Interviewer: This site on GSTd1 from Pseudococcidae mixes greasy side chains with small hydroxyl groups and charged lysines. How does a 63-residue minibinder cover the first while satisfying the rest?

The target: MKLYYTESSPPCRTIILLANILNIKLELILTSPKKGETKTAFFLQMNPQHVVPTLVDDDGYVVWESRVIAKYLLAKYAEKSDLYPSDFYTRLEVDKVLDFDLGTVFRRASDYIIPILFTGKTDPTKTPKLDDAMNVLSEILKRGNSNFIVGKKLTIADISLITVVSSLEAAGYDFSEYPSIVSWLRNIRNTIPDYESIGVKGELAFKTMIDACLK

The starting binder: MLEEFTEEEFEEMMEFARELAETNPEFAKMYNEVMSVDDEEEYRELADIMFDLTEKFLEFFGR

Predicted complex (target, then binder):
């Protein structure tokens, strides 16, 4: 099973973490932006969207979009896993948080990070919308009275969110106003197997990149 | 080649940089400054900086 990836990308880090939890061995294929490897005829034949992560299963099936890859791996290789619960309302809560992550958290985190990548400085005009997203995340954690974003157990919603939130932490976003998020981060890092190696590797890849940009 | 890029890789990076400039106003400012430089040494120095930022963007966003 092959994964085309980059080391610092939150969607790629999500699939690497999930595969390790599921004991799925990935052949990791680093995809170089410098060589335009997502736009080669070979890659475009597999994935016309020309993005990573892109998964190629042993039977030749190709899937991209990290949330779809996650559901694919669970449905095919771990159907009864609590990482994507079968209970109707619980699964809807996981899907709701995944949509919140993609449509709000990752988008606003990206808007916060992009100015740092291009100018070496934060842009204060990006902070209010990101603060609102963190307030919502904090409220979800408080209402659940839990150190997991949905219910009392790890789900793919936690795994997806930690790759974005840890990137914000590495970029210097101040979480001091959000003790529930700080507690959640610690809990998820302690819960995911081998996070101190596999998870921290992805965090450091992004930290090294963003630190080179900061003035 | 003393630079990290073959001619084909250089052209591909210029294409990515142009695409970023179309959608990112702050990147567009840098792109336009690079493209307006007449001195070859200055152009090469600015283009190297621009490509470094382009590569970081592509890596983080999986492009």
């Amino acid at each position: 099973m092959k994964l085309y990836y980059t080391e610092s990308s939150p969607p790629c880090r999500t699939i690497i973490l999930l595969a390790n939890i599921l004991n799925i061995k990935l052949e990791l294929i680093l995809t170089s932006p410098k060589k335009g490897e997502t736009k080669t005829a070979f890659f475009l034949q597999m994935n016309p969207q020309h993005v990573v992560p892109t998964l190629v299963d042993d039977d030749g099936y190709v899937v991209w979009e990290s949330r779809v890859i996650a559901k694919y791996l669970l449905a095919k290789y771990a159907e009864k896993s609590d990482l994507y619960p079968s209970d109707f309302y619980t699964r809807l809560e996981v899907d709701k948080v995944l949509d919140f992550d993609l449509g709000t958290v990752f988008r606003r985190a990206s808007d916060y990070i992009i100015p740092i990548l291009f100018t070496g400085k934060t842009d204060p005009t990006k902070t209010p919308k990101l603060d609102d997203a963190m307030n919502v995340l904090s409220e979800i954690l408080k209402r659940g009275n839990s150190n997991f974003i949905v219910g009392k157990k790890l789900t793919i919603a936690d795994i997806s969110l930690i790759t974005v939130v840890s990137s914000l932490e590495a970029a210097g976003y101040d979480f001091s106003e959000y003790p529930s998020i700080v507690s959640w981060l610690r809990n998820i890092r302690n819960t995911i197997p081998d996070y101190e190696s596999i998870g921290v590797k992805g965090e450091l890849a992004f930290k090294t990149m963003i630190d080179a940009c900061l003035k | 080649m003393l630079e990290e890029f073959t001619e084909e890789e250089f052209e591909e990076m210029m294409e990515f940089a142009r695409e970023l400039a179309e959608t990112n106003p702050e990147f567009a400012k840098m792109y336009n400054e690079v493209m307006s430089v007449d001195d070859e040494e200055e152009y090469r120095e600015l283009a190297d900086i621009m490509f470094d930022l382009t590569e970081k963007f592509l890596e983080f966003f999986g492009r």

Designer: We can compare each design with the baseline, the best one so far. Every structure and outcome here is a computed prediction rather than a laboratory measurement. Swaps are always in the binder, and the residues they touch are the target's.

Interviewer: Take F to Y at position 57, F to G at 60, and R to N at 63. The first phenylalanine touches I114 and F118, the second sits among P10, I113, S167 and F206, and the arginine's backbone bonds to T38. Does this variant hold on as well?

Designer: No, it is predicted to hold far less well, with no reliable pose. Losing the ring at 60 may matter, but the swaps can't be separated.

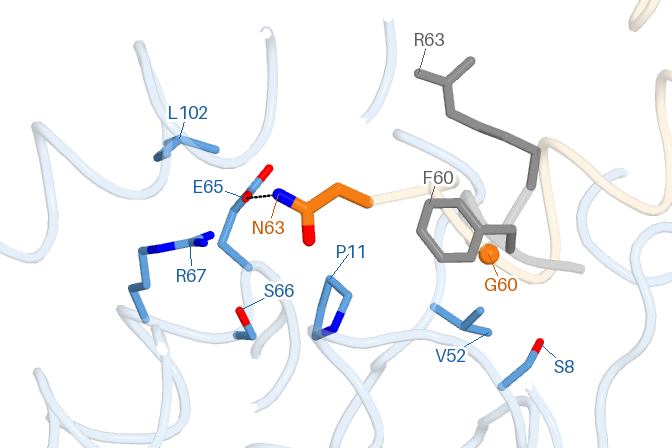
Swaps F to G at 60 and R to N at 63 near target S8, V52 and E65, with old side chains gray, new ones orange and target residues blue. Only one of the repeated predictions is pictured each time, with dashes for its possible hydrogen bonds; only those that persist from model to model count as bonds in the text.

Interviewer: Do F to Y at position 27, E to D at 55, and E to P at 59 help or hurt? The originals touch F118, K34 and T6, respectively.

Designer: They hurt badly in the prediction, and no clear placement emerges. Proline may disturb the third helix and its backbone bond to T6.

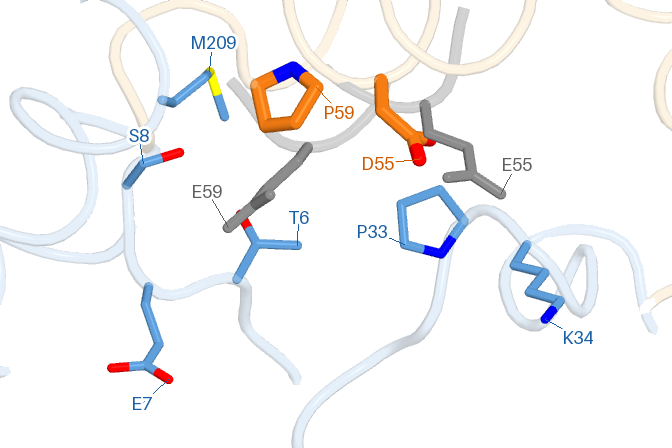
Swaps E to P at 59 and E to D at 55, laid onto the earlier pose near target T6 and K34.

Interviewer: What about E to V at position 12, where glutamate only grazes G36 and K39? Weaker or stronger?

Designer: Stronger is the prediction, and this becomes the baseline. Valine rests against K39, probably suiting the lysine's hydrocarbon stem, while binder E15 gains a salt bridge to that lysine.

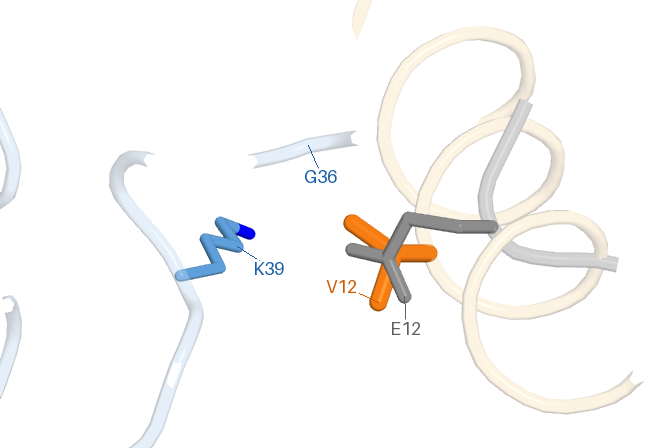
Swap E to V at 12, beside target G36 and K39.

Interviewer: Is the binder improved by N to Y at position 24, a loop residue lying against F118?

Designer: It appears so in the model, and the swap stays. Tyrosine reaches both I114 and F118, so its ring plausibly covers more of this hydrophobic patch.

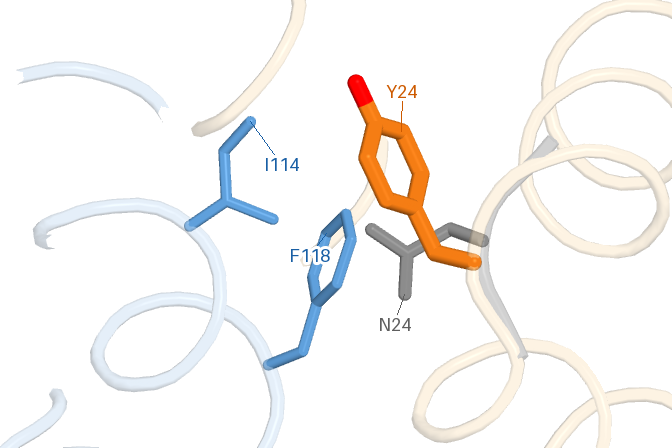
Swap N to Y at 24, beside target I114 and F118.

Interviewer: Consider E to Q at position 4, L to F at 53, and F to V at 60. The originals meet K35, F118 and the pocket around I113. Is the grip as good?

Designer: No, the predicted grip is weaker. The first two keep their contacts, but valine loses P10, F106, I113 and S167, suggesting it is too short for the pocket.

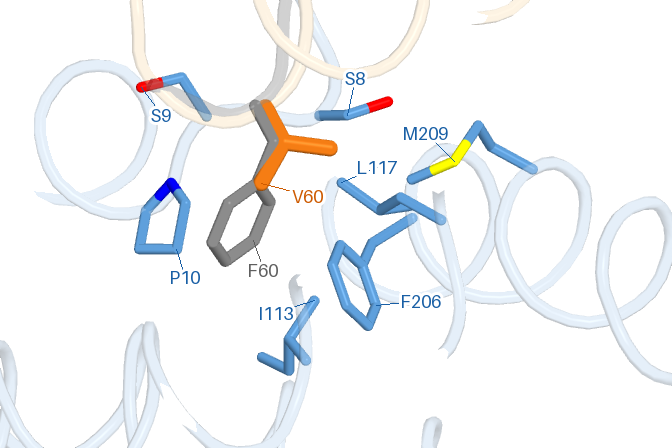
Swap F to V at 60, with target P10, I113, L117 and F206.

Interviewer: Binder E59 touches T6, P33 and M209, with a backbone hydrogen bond to T6. Does E to V at position 59 help or hurt?

Designer: It is predicted to hurt greatly. Valine touches T6, S9 and P33, but loses that bond and M209. Its branching may shift the neighbouring backbone.

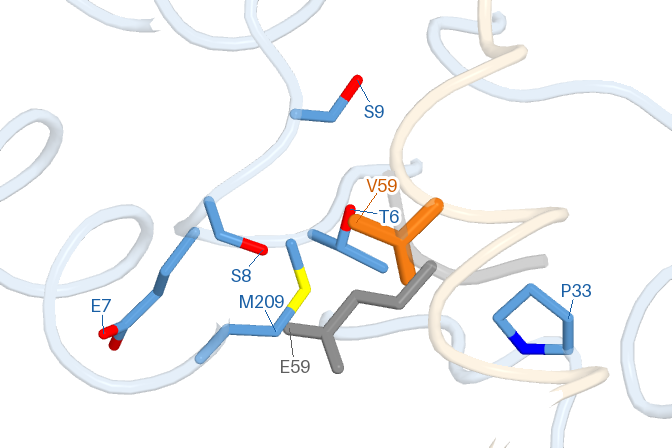
Swap E to V at 59, with target T6, S9, P33 and M209.

Interviewer: Now F to V at position 27, E to Q at 59, and G to M at 62. The phenylalanine touches F118, the glutamate T6, and the glycine bonds backbone to backbone with V52. Weaker or stronger?

Designer: Much weaker, the model suggests. Valine touches I114 and F118, glutamine bonds to S32 instead of T6, and methionine lies against P33, T38, V51 and V52 without the backbone bond. Added bulk may displace the binder's tail.

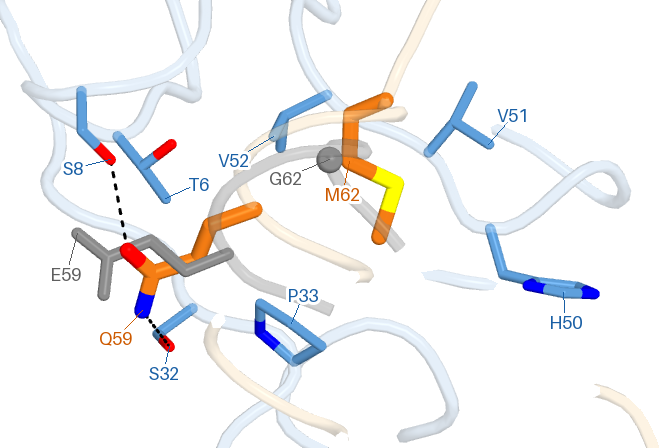
Swaps E to Q at 59 and G to M at 62, with target S32, P33 and V52.

Interviewer: Is anything gained by E to D at position 9, E to Y at 15, and F to L at 57? The glutamates meet K35 and K39, and the ring meets I114 and F118.

Designer: Apparently not; predicted binding worsens sharply, leaving no trustworthy pose. Giving up both a salt bridge and an aromatic contact could explain it.

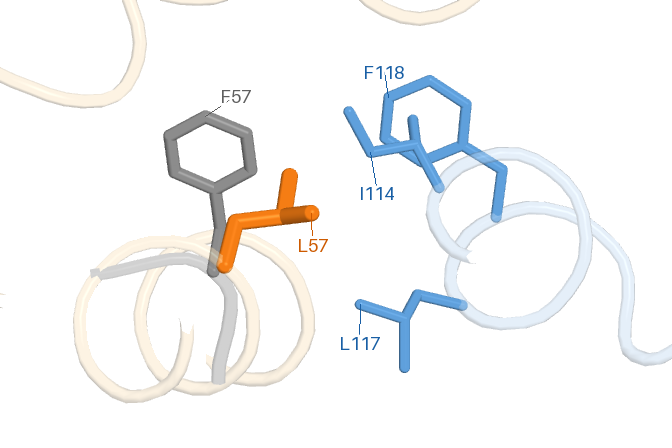
Swap F to L at 57, with target I114, L117 and F118.

Interviewer: Take E to Y at position 19, L to R at 58, and F to L at 61. The glutamate skims K39, the leucine touches P33, and the ring meets F106, S110 and I114. Does it hold as before?

Designer: No, the computed hold is far poorer and the placement uncertain. A charge beside P33 or a smaller side chain beside F106 might spoil nonpolar packing.

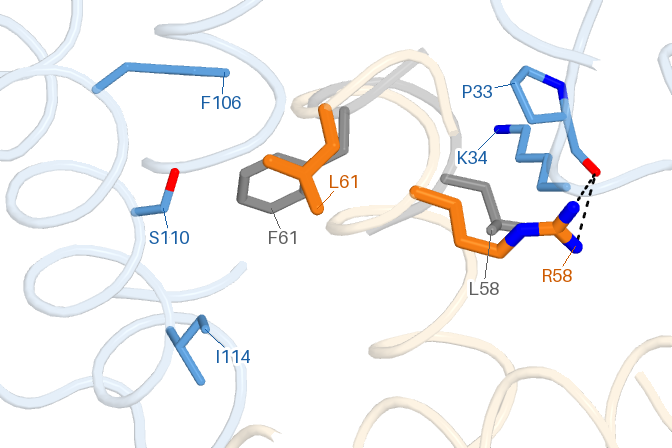
Swaps F to L at 61 and L to R at 58, with target P33, F106 and I114.

Interviewer: Do E to D at position 26, L to A at 53, and F to H at 60 help or hurt? The first two touch F118, and the phenylalanine occupies the pocket.

Designer: They help in the prediction, and all three enter the baseline. The pose shifts. Aspartate forms a salt bridge with K126, though near the like-charged D123, and alanine touches L117 and F118. Histidine hydrogen-bonds to S8, while binder F61 now fills the pocket. That rearrangement may be the benefit, but no single swap earns the credit.

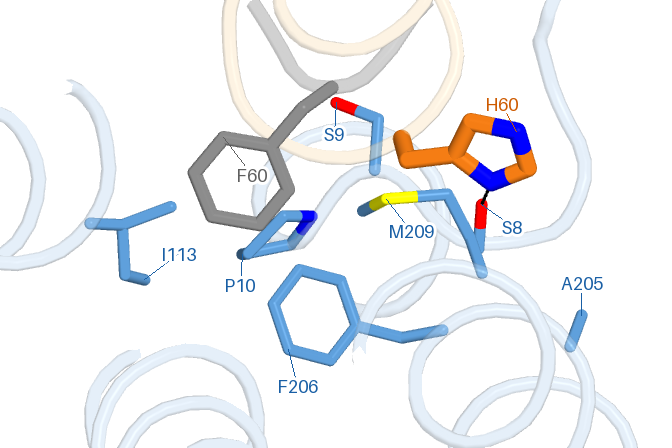
Swap F to H at 60, with target S8, F206 and M209.

Interviewer: Then E to D at position 15, M to F at 30, and E to V at 59, where the originals meet K39, F118 and T6. Weaker or stronger?

Designer: Probably neither; predicted binding is roughly equal, so the baseline stands. Aspartate loses the salt bridge, phenylalanine keeps F118, and valine's backbone bonds to T6, S8 and S9. The shifted pose or the accompanying swaps may explain why valine is tolerated here.

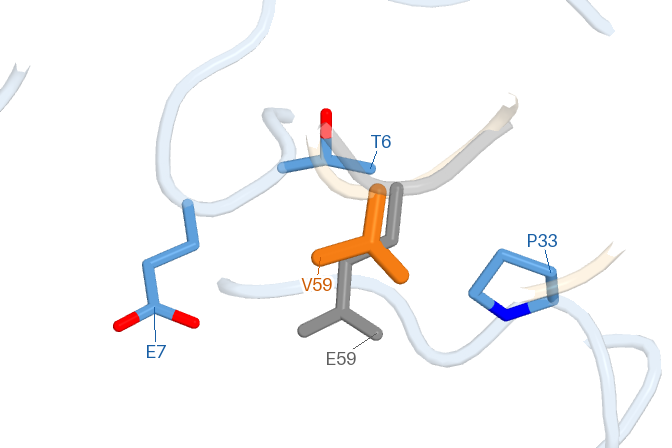
Swap E to V at 59, with target T6, E7 and P33.

Interviewer: Binder Y24 now lies against R107, S110 and I114. Is Y to E at position 24 an improvement?

Designer: It appears not; modelled binding worsens. Glutamate pairs with R107 but sits near the negative D111. The salt bridge seemingly can't repay that repulsion and the lost ring packing.

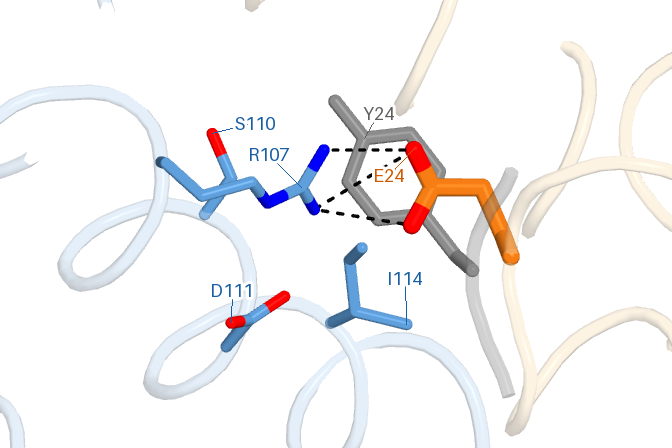
Swap Y to E at 24, with target R107, D111 and I114.

Interviewer: Consider E to Q at positions 9 and 19, with D to S at 26. The first brushes K34, and the others form salt bridges with K39 and K126. Does the hold survive?

Designer: No, it is predicted to be far weaker. Serine gains hydrogen bonds to D111, and glutamine 9 touches K35, but salt bridges to K34, K39 and K126 disappear. Removing three negative charges near lysines is a likely cause.

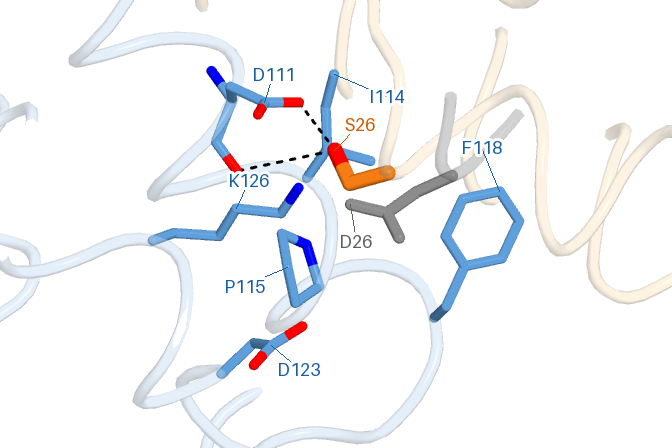
Swap D to S at 26, with target D111, P115 and K126.

Interviewer: Do V to A at position 12, F to I at 57, and H to F at 60 help or hurt? The valine touches G36, the phenylalanine S110, I114 and L117, and the histidine bonds to S8.

Designer: They hurt severely in the model. Alanine has no stable contact, isoleucine loses S110, and phenylalanine returns to the pocket without histidine's S8 bond. Filling the pocket from 60 apparently can't offset the combined losses.

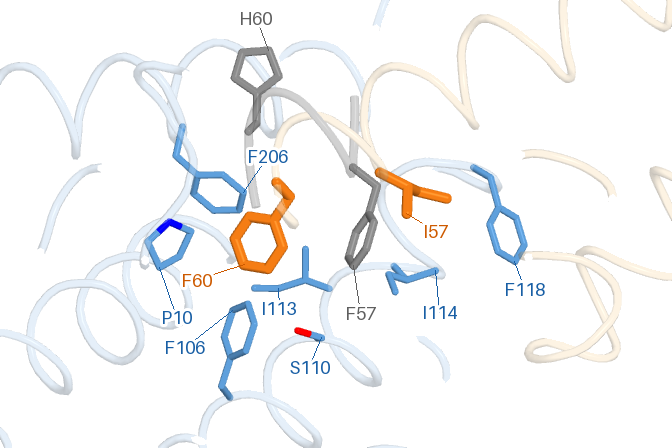
Swaps H to F at 60 and F to I at 57, with target F106, I113, I114 and F206.

Interviewer: What of A to L at position 53, L to M at 58, and R to S at 63? The alanine touches L117 and F118, the leucine P33, and the arginine V51 and E65. Weaker or stronger?

Designer: Weaker is the expectation. The first two keep their partners, while serine makes only glancing contact. That points, tentatively, to the lost salt bridge with E65.

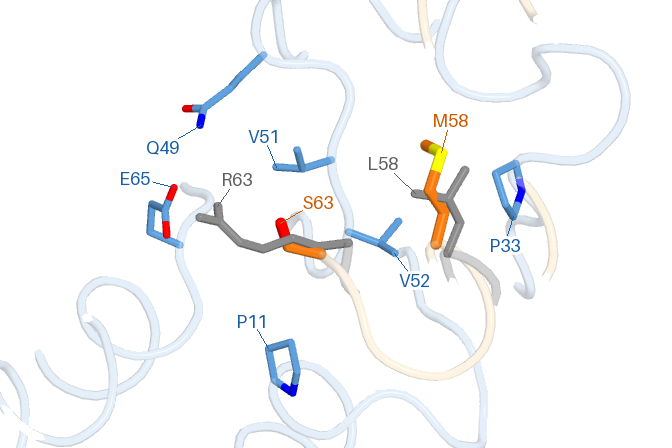
Swaps R to S at 63 and L to M at 58, with target P33, V51 and E65.

Interviewer: Which design comes out best?

Designer: The one carrying binder V12, Y24, D26, A53 and H60, predicted to bind far better than the start, with a confidently modelled interface.

Its sequence: MLEEFTEEEFEVMMEFARELAETYPDFAKMYNEVMSVDDEEEYRELADIMFDATEKFLEHFGR

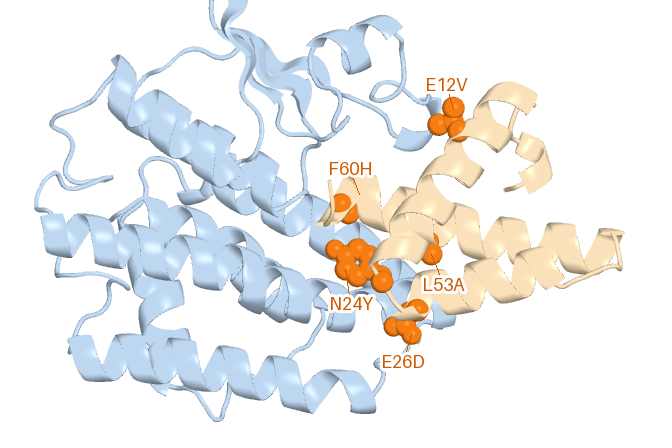
The whole final complex, target pale blue and binder pale orange, with side chains that differ from the start as orange spheres.

Interviewer: So what does this target want from a binder?

Designer: The predictions favor aromatic rings at binder positions 24, 57 and 61, covering the target's I114 surface and the pocket by F106 and F206. They also favor valine at 12, histidine at 60 alongside alanine at 53, acids at 19 and 26 facing target lysines, and arginine at 63 facing target E65. Of these, only the choices at 12 and 24 are supported by single swaps.

They disfavor glutamate at 24 and, less certainly, replacing binder F57, small side chains at 60, or bulk at 62. At binder position 59, keeping the backbone bond to target T6 seems to matter more than keeping the glutamate.